Biochemist: The target is a bacterial DUF3052 domain-containing protein, with this sequence: MQIFATRLAELRAFAKKLPKHAAPNALLWISYPKKTSKTGSDLSRDVIREAMNSTGWRAVSIAAIDEVWSALRFRPAAHVGSRSKRGPG

The starting minibinder is: HLYESRVPLDTKKYGYFEVRVTASPKGISALLVPSNPAKGEDSKAVRRFMRLAMRLMRMALSVSKLSKKDLKELKKLMKEIKKAMKEIEKEANQ

Structural biologist: All structures and binding effects here are computed, not measured.

Biochemist: The first variant has E18M and P34G. Binder E18, on strand 2, grazes target F14, while P34, on strand 3, rests against target Q2 and F4. Do the changes make the binder less effective?

Structural biologist: No, it is predicted to be more effective, and this becomes the parent. M18 packs against target F14, and G34 forms a backbone hydrogen bond with target Q2. Binder R20 also gains a salt bridge to target E10, and binder L31 reaches target I3 and A5. Methionine suits an aromatic neighbor, and glycine has the backbone NH that proline lacks, so both may help.

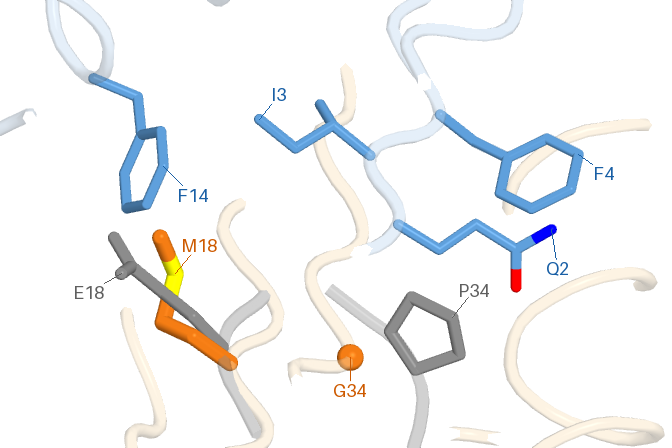
P34G and E18M near target Q2, F4 and F14, with old side chains gray, new ones orange and target residues blue. Here and below, any dashes link polar atoms that lie close in one sampled model; the description keeps to bonds found in a majority of the models.

Biochemist: Next, L32A and S35M. Binder L32 lies against target F4 and pairs with its backbone; S35, in a loop, pairs with the backbone of target M1. Does this variant bind less well than the parent?

Structural biologist: Yes, far less well in the prediction, which finds no reliable binding pose. Alanine may leave target F4 poorly covered, though S35M could also be responsible.

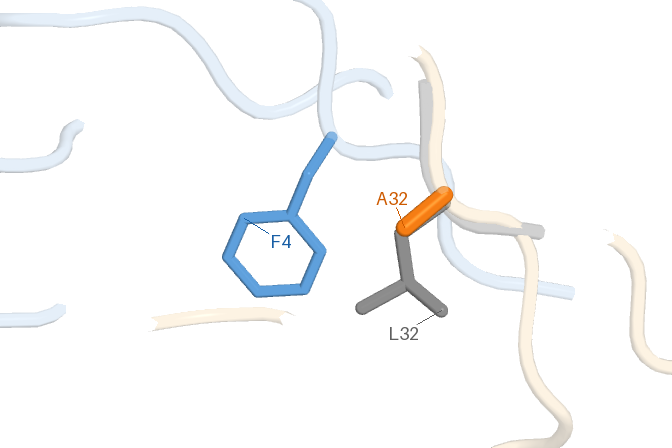
L32A beside target F4.

Biochemist: Now L31F and R58K. Binder L31, on strand 3, touches target I3, A5, E10 and F14; R58, on helix 2, has no lasting contact. Does binding improve?

Structural biologist: No, predicted binding declines sharply. F31 keeps those neighbors and adds target L11, but binder T22 and S29 lose contacts with target E10. The bulky ring may wedge the surfaces apart, although R58K is not tested alone.

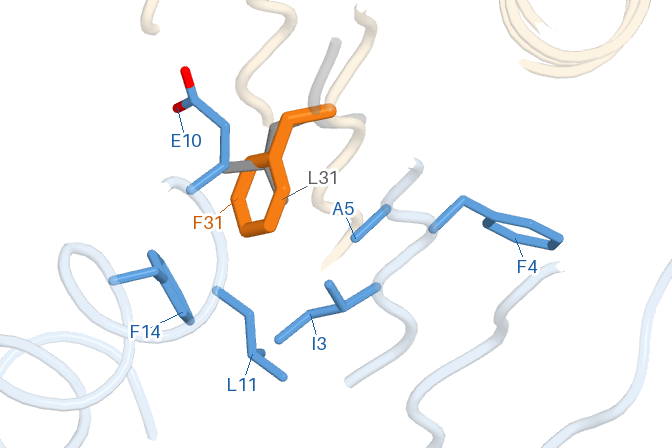
L31F among target I3, A5, E10, L11 and F14.

Biochemist: Binder T22, on strand 2, hydrogen-bonds to target E10, and A30 pairs with the backbone of target T6. Are T22Y and A30R bad news?

Structural biologist: Yes, predicted binding suffers badly, and no dependable pose emerges. Both side chains grow considerably, so crowding near the paired strands is plausible.

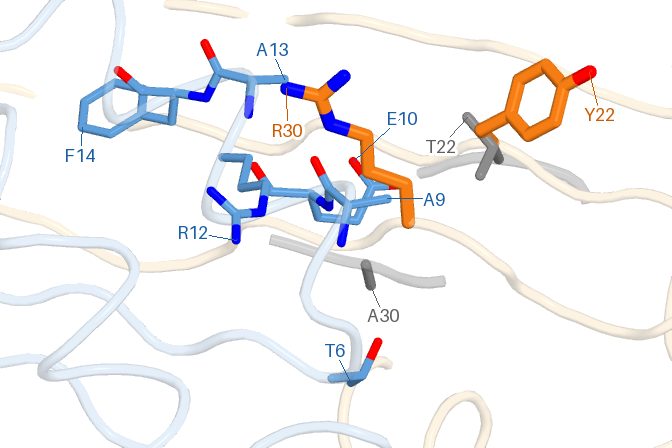
A30R and T22Y near target T6 and E10, with the variant laid onto the parent's pose.

Biochemist: Binder R6, on strand 1, sits near the likewise positive target K17, and L31 still touches target I3, A5, E10 and F14. True or false: R6E with L31I costs some binding.

Structural biologist: False; it gains predicted binding and becomes the parent. E6 replaces repulsion with a salt bridge to target K17. I31 keeps the same partners, and its branched shape favors a strand. Either could account for the gain.

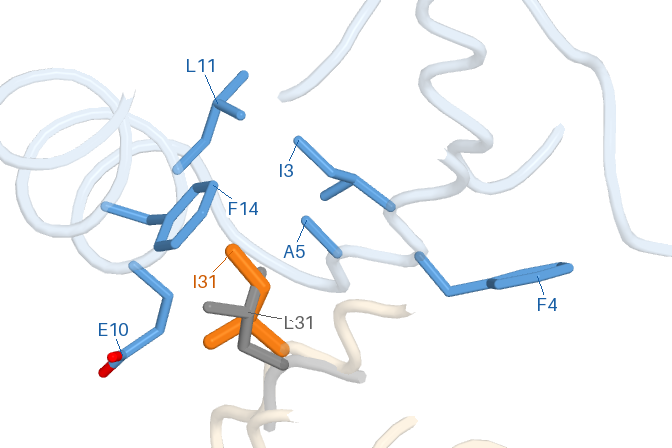
L31I amid target I3, A5, E10 and F14.

Biochemist: Binder Y16, on strand 2, leans on target F14 and H21, while T22 bonds to target E10. Do Y16Q and T22L weaken binding?

Structural biologist: Yes, the model has it weaker. Q16 makes no lasting contact, and L22 only brushes target E10, which binder S29 now hydrogen-bonds instead. Losing tyrosine's broad contact with the target's rings is a likely cost, though the changes come together.

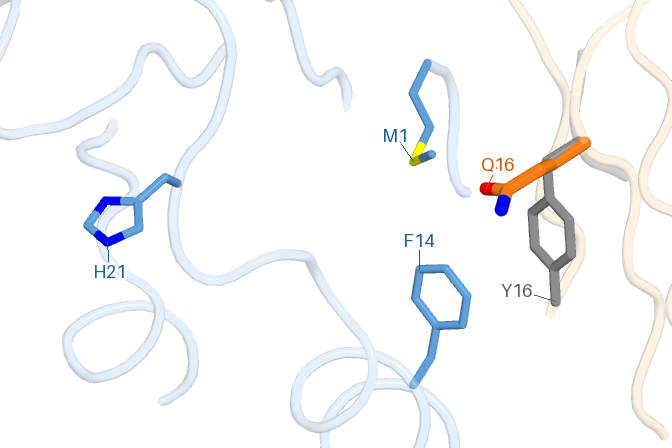
Y16Q near target F14 and H21.

Biochemist: Take V33I and M54F. Binder V33, on strand 3, meets target M1, I3 and F14; M54, on helix 2, meets target F4 and W69. Is binding poorer than the parent's?

Structural biologist: Yes, much poorer by prediction. I33 keeps its partners, but F54 loses target W69, and binder Y16 slips off target F14. The added bulk may disturb a close fit.

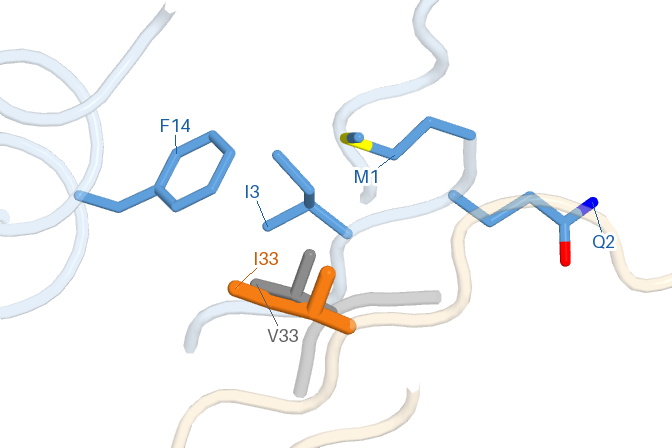
V33I beside target M1, I3 and F14.

Biochemist: On binder helix 2, A60 skims target T6, and L61 nestles among target T6, P33, T39 and W69. Do A60P and L61Q improve on the parent?

Structural biologist: No, computed binding falls steeply. P60 has no stable contact. Q61 still touches target T6 and hydrogen-bonds to T39, but leaves P33 and W69. Proline probably distorts the helix, and glutamine is a poor match for those nonpolar rings.

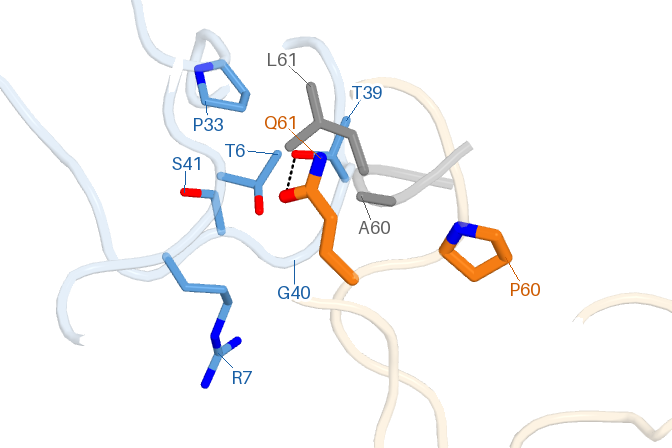
L61Q and A60P near target T6, P33 and T39, with the parent laid onto the new pose.

Biochemist: What about E6R with M54F? Binder E6 has its salt bridge to target K17, and M54 touches target F4 and W69. Bad news?

Structural biologist: Yes, binding is expected to suffer. R6 puts like charges together again, and F54 keeps only target F4. Both variants with F54 lose ground, suggesting that flexible methionine fits between those aromatic residues better than a rigid ring.

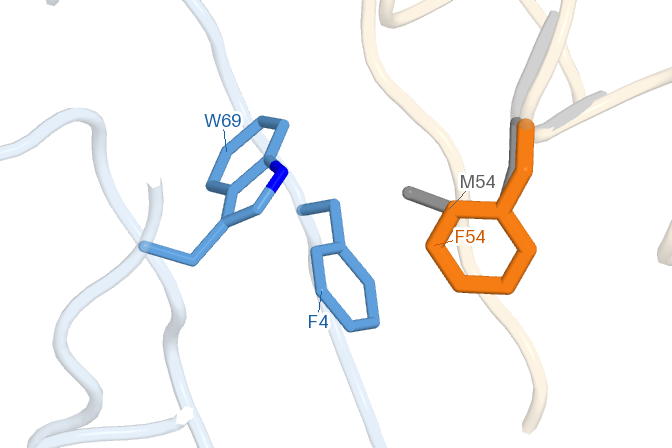
M54F beside target F4 and W69.

Biochemist: Binder Y16 covers target F14 and H21, and L61 contacts target T6, P33, T39 and W69. True or false: Y16N with L61K loses binding.

Structural biologist: True, the predicted loss is large, with no trustworthy pose. Asparagine is probably too short and polar to replace the ring, and lysine brings charge to a largely nonpolar patch.

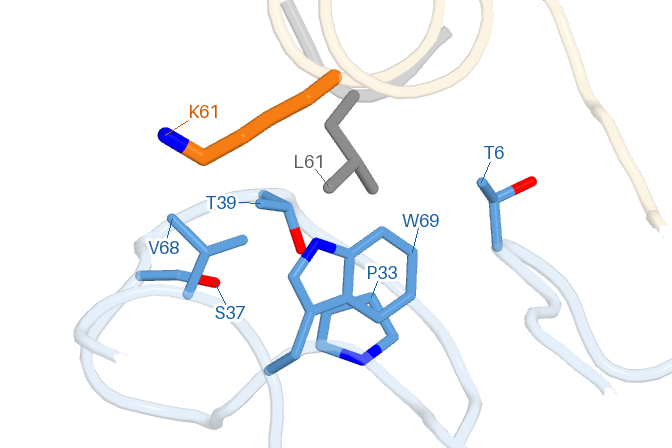
L61K near target T6, P33, T39 and W69, with the variant laid onto the parent's pose.

Biochemist: E6R and G34P restore two starting residues. Binder E6 pairs with target K17, and G34 with the backbone of target Q2. Is the binder less effective?

Structural biologist: Yes, far less effective in the model. R6 faces a like charge, and P34 touches target Q2 and F4 without the backbone bond. Binder Y16 and M18 both leave target F14, and Y16 also leaves target H21. Proline may interrupt the strand pairing and shift the sheet.

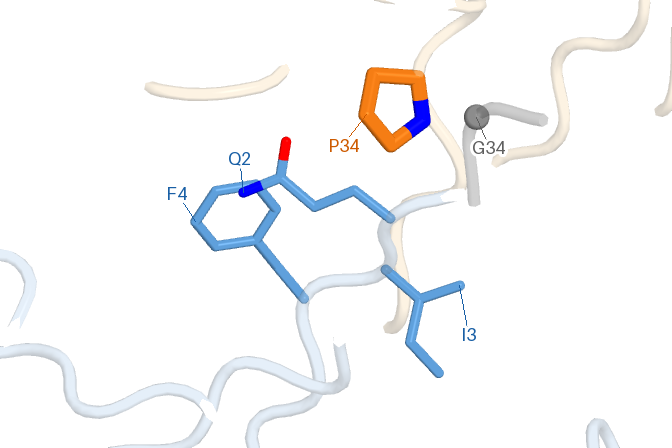
G34P alongside target Q2, I3 and F4.

Biochemist: Next come I31M and M54I. Binder I31 sits against target I3, A5, E10 and F14, and M54 against target F4 and W69. Does this bind less well?

Structural biologist: Yes, predicted binding is much weaker. M31 retains its neighbors, whereas I54 has no persistent target contact. Isoleucine may lack methionine's reach, though a poorer fit at binder position 31 is also possible.

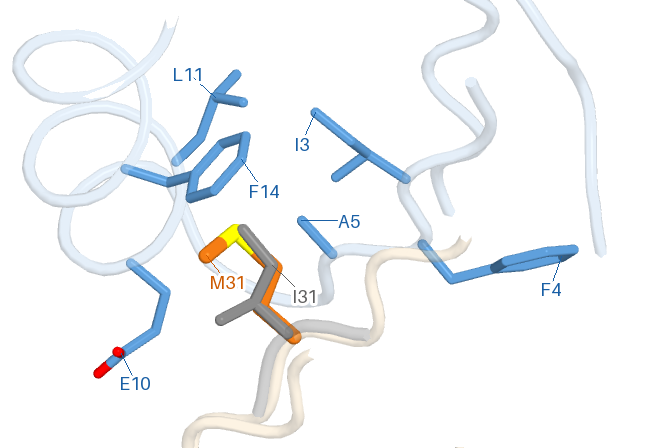
I31M among target I3, A5, E10 and F14.

Biochemist: Binder D10, on strand 1, has no steady partner, and T22 hydrogen-bonds to target E10. Do D10G and T22A improve binding?

Structural biologist: No, predicted binding is on a par, so the parent stays. G10 makes no steady contact either, and A22 only grazes target E10. The threonine's bond seems dispensable, perhaps because binder S29 bonds to target E10 instead.

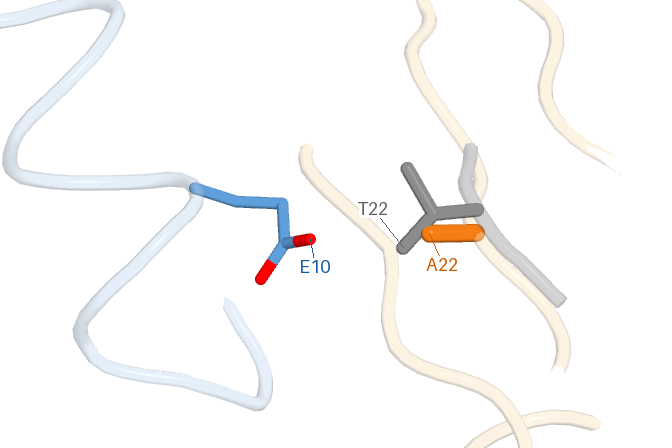
T22A near target E10.

Biochemist: Now E6R with L61A. Binder E6 bridges to target K17, while L61 touches target T6, P33, T39 and W69. Is that bad news?

Structural biologist: No, the prediction is about neutral, and the parent is kept. R6 again faces a like charge, while A61 holds onto target P33 and W69. Binder S29 gains a hydrogen bond to target E10, and binder M54 loses target W69. Apparently the salt bridge is not essential, and binder position 61 can shrink if it stays nonpolar, although the changes might offset each other.

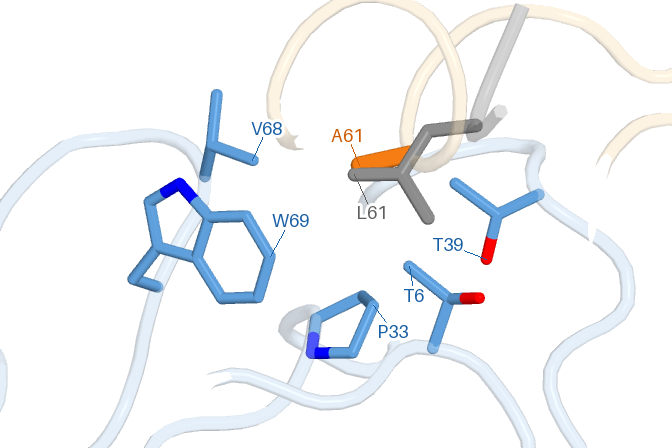
L61A near target T6, P33, T39 and W69.

Biochemist: Binder D10 has no regular contact, and M57, on helix 2, lies against target F4, A5 and W69. True or false: D10N with M57I costs binding.

Structural biologist: True, by a wide predicted margin. N10 remains unengaged, and I57 trades target A5 for T6. Binder M54 loses target W69, while binder I31 gains target L11. Since binder position 10 tolerated glycine, I suspect the branched isoleucine seats the helix differently.

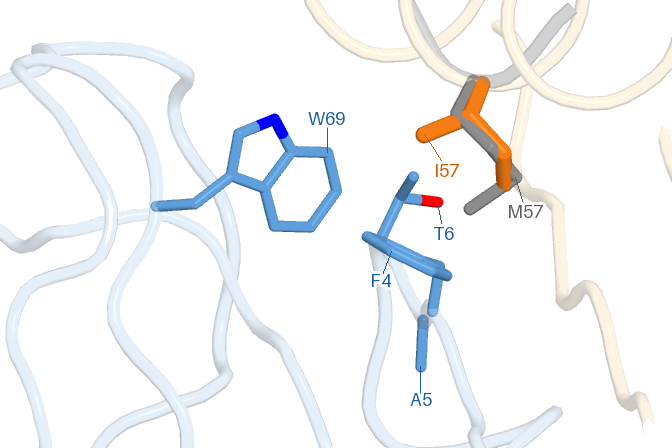
M57I among target F4, A5, T6 and W69.

Biochemist: Binder S29, on strand 3, touches target R7 and E10; D42, on helix 1, has no lasting contact. Do S29A and D42E make the binder less effective?

Structural biologist: No, more effective by prediction, and this is the new parent. A29 keeps only target R7, E42 has no steady contact, and binder P37 loosens from target Q2. The contacts do not explain the gain.

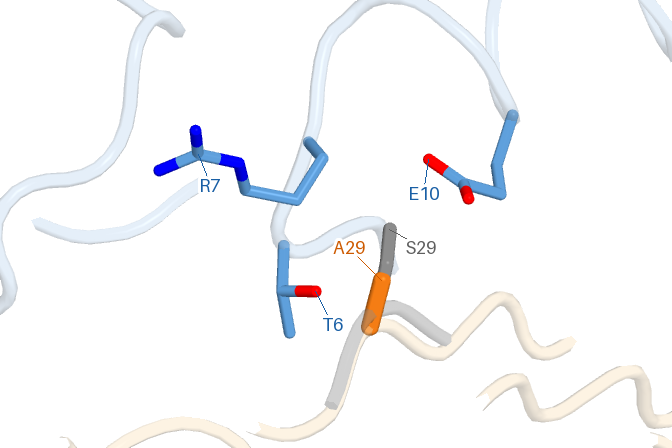
S29A near target T6, R7 and E10.

Biochemist: Binder P37, on helix 1, just brushes target M1 and Q2, while M57 rests on target F4, A5 and W69. Does the variant with P37A and M57E bind less well?

Structural biologist: Yes, far less well in the prediction, with no convincing pose. Burying glutamate against that hydrophobic patch is the likelier problem, though P37A may contribute.

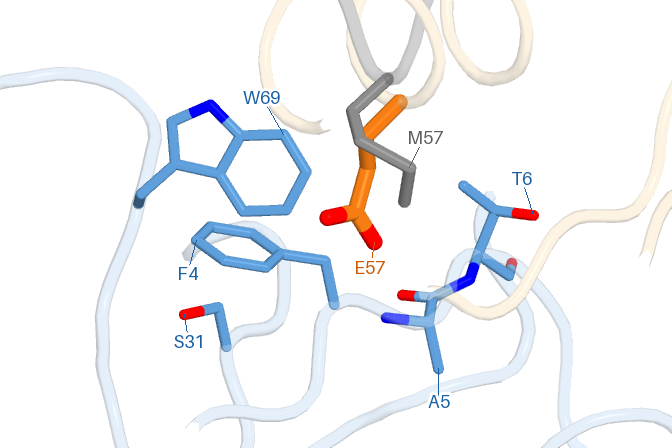
M57E near target F4, A5 and W69.

Biochemist: Which design comes out best overall?

Structural biologist: The one carrying R6E, E18M, S29A, L31I, P34G and D42E. It is predicted to bind far better than the start, with a confidently modelled interface. Its sequence is: HLYESEVPLDTKKYGYFMVRVTASPKGIAAILVGSNPAKGEESKAVRRFMRLAMRLMRMALSVSKLSKKDLKELKKLMKEIKKAMKEIEKEANQ

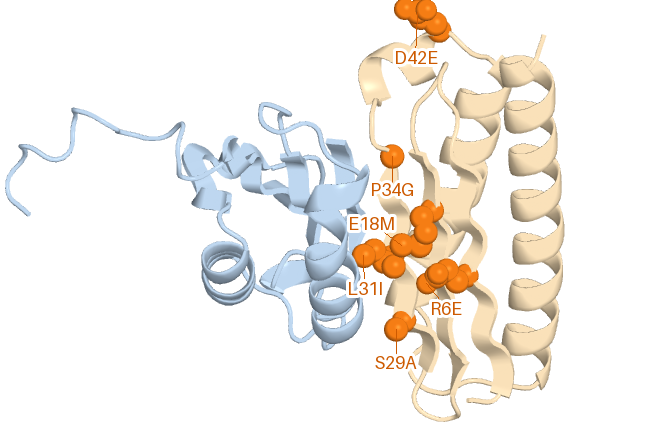
The final complex, with the target pale blue, the binder pale orange and side chains that differ from the start as orange spheres.

Biochemist: So what does this target want from a binder?

Structural biologist: The predictions favor a strand that pairs with the target's first residues: binder A30, L32 and G34 bond to the backbone of target T6, F4 and Q2. Around it they favor moderately sized hydrophobic side chains, with binder L32 on target F4, and I31 and V33 on target I3 and F14. Aromatic Y16 and flexible M18 on the binder complete the cover of target F14.

On binder helix 2, they favor methionines at 54 and 57 against target F4 and W69, and nonpolar leucine or alanine at 61. Glutamate at binder position 6 complements target K17 but appears optional, as do hydrogen bonds from binder 22 and 29 to target E10.

Because the changes came in pairs, individual blame is inferred. Still, the predictions argue against binder proline at 34 or 60, extra bulk at 22, 30, 31 or 33, trimming 32, small polar replacements for Y16, rings or branching in place of the helix methionines, and charged or polar side chains at 57 or 61.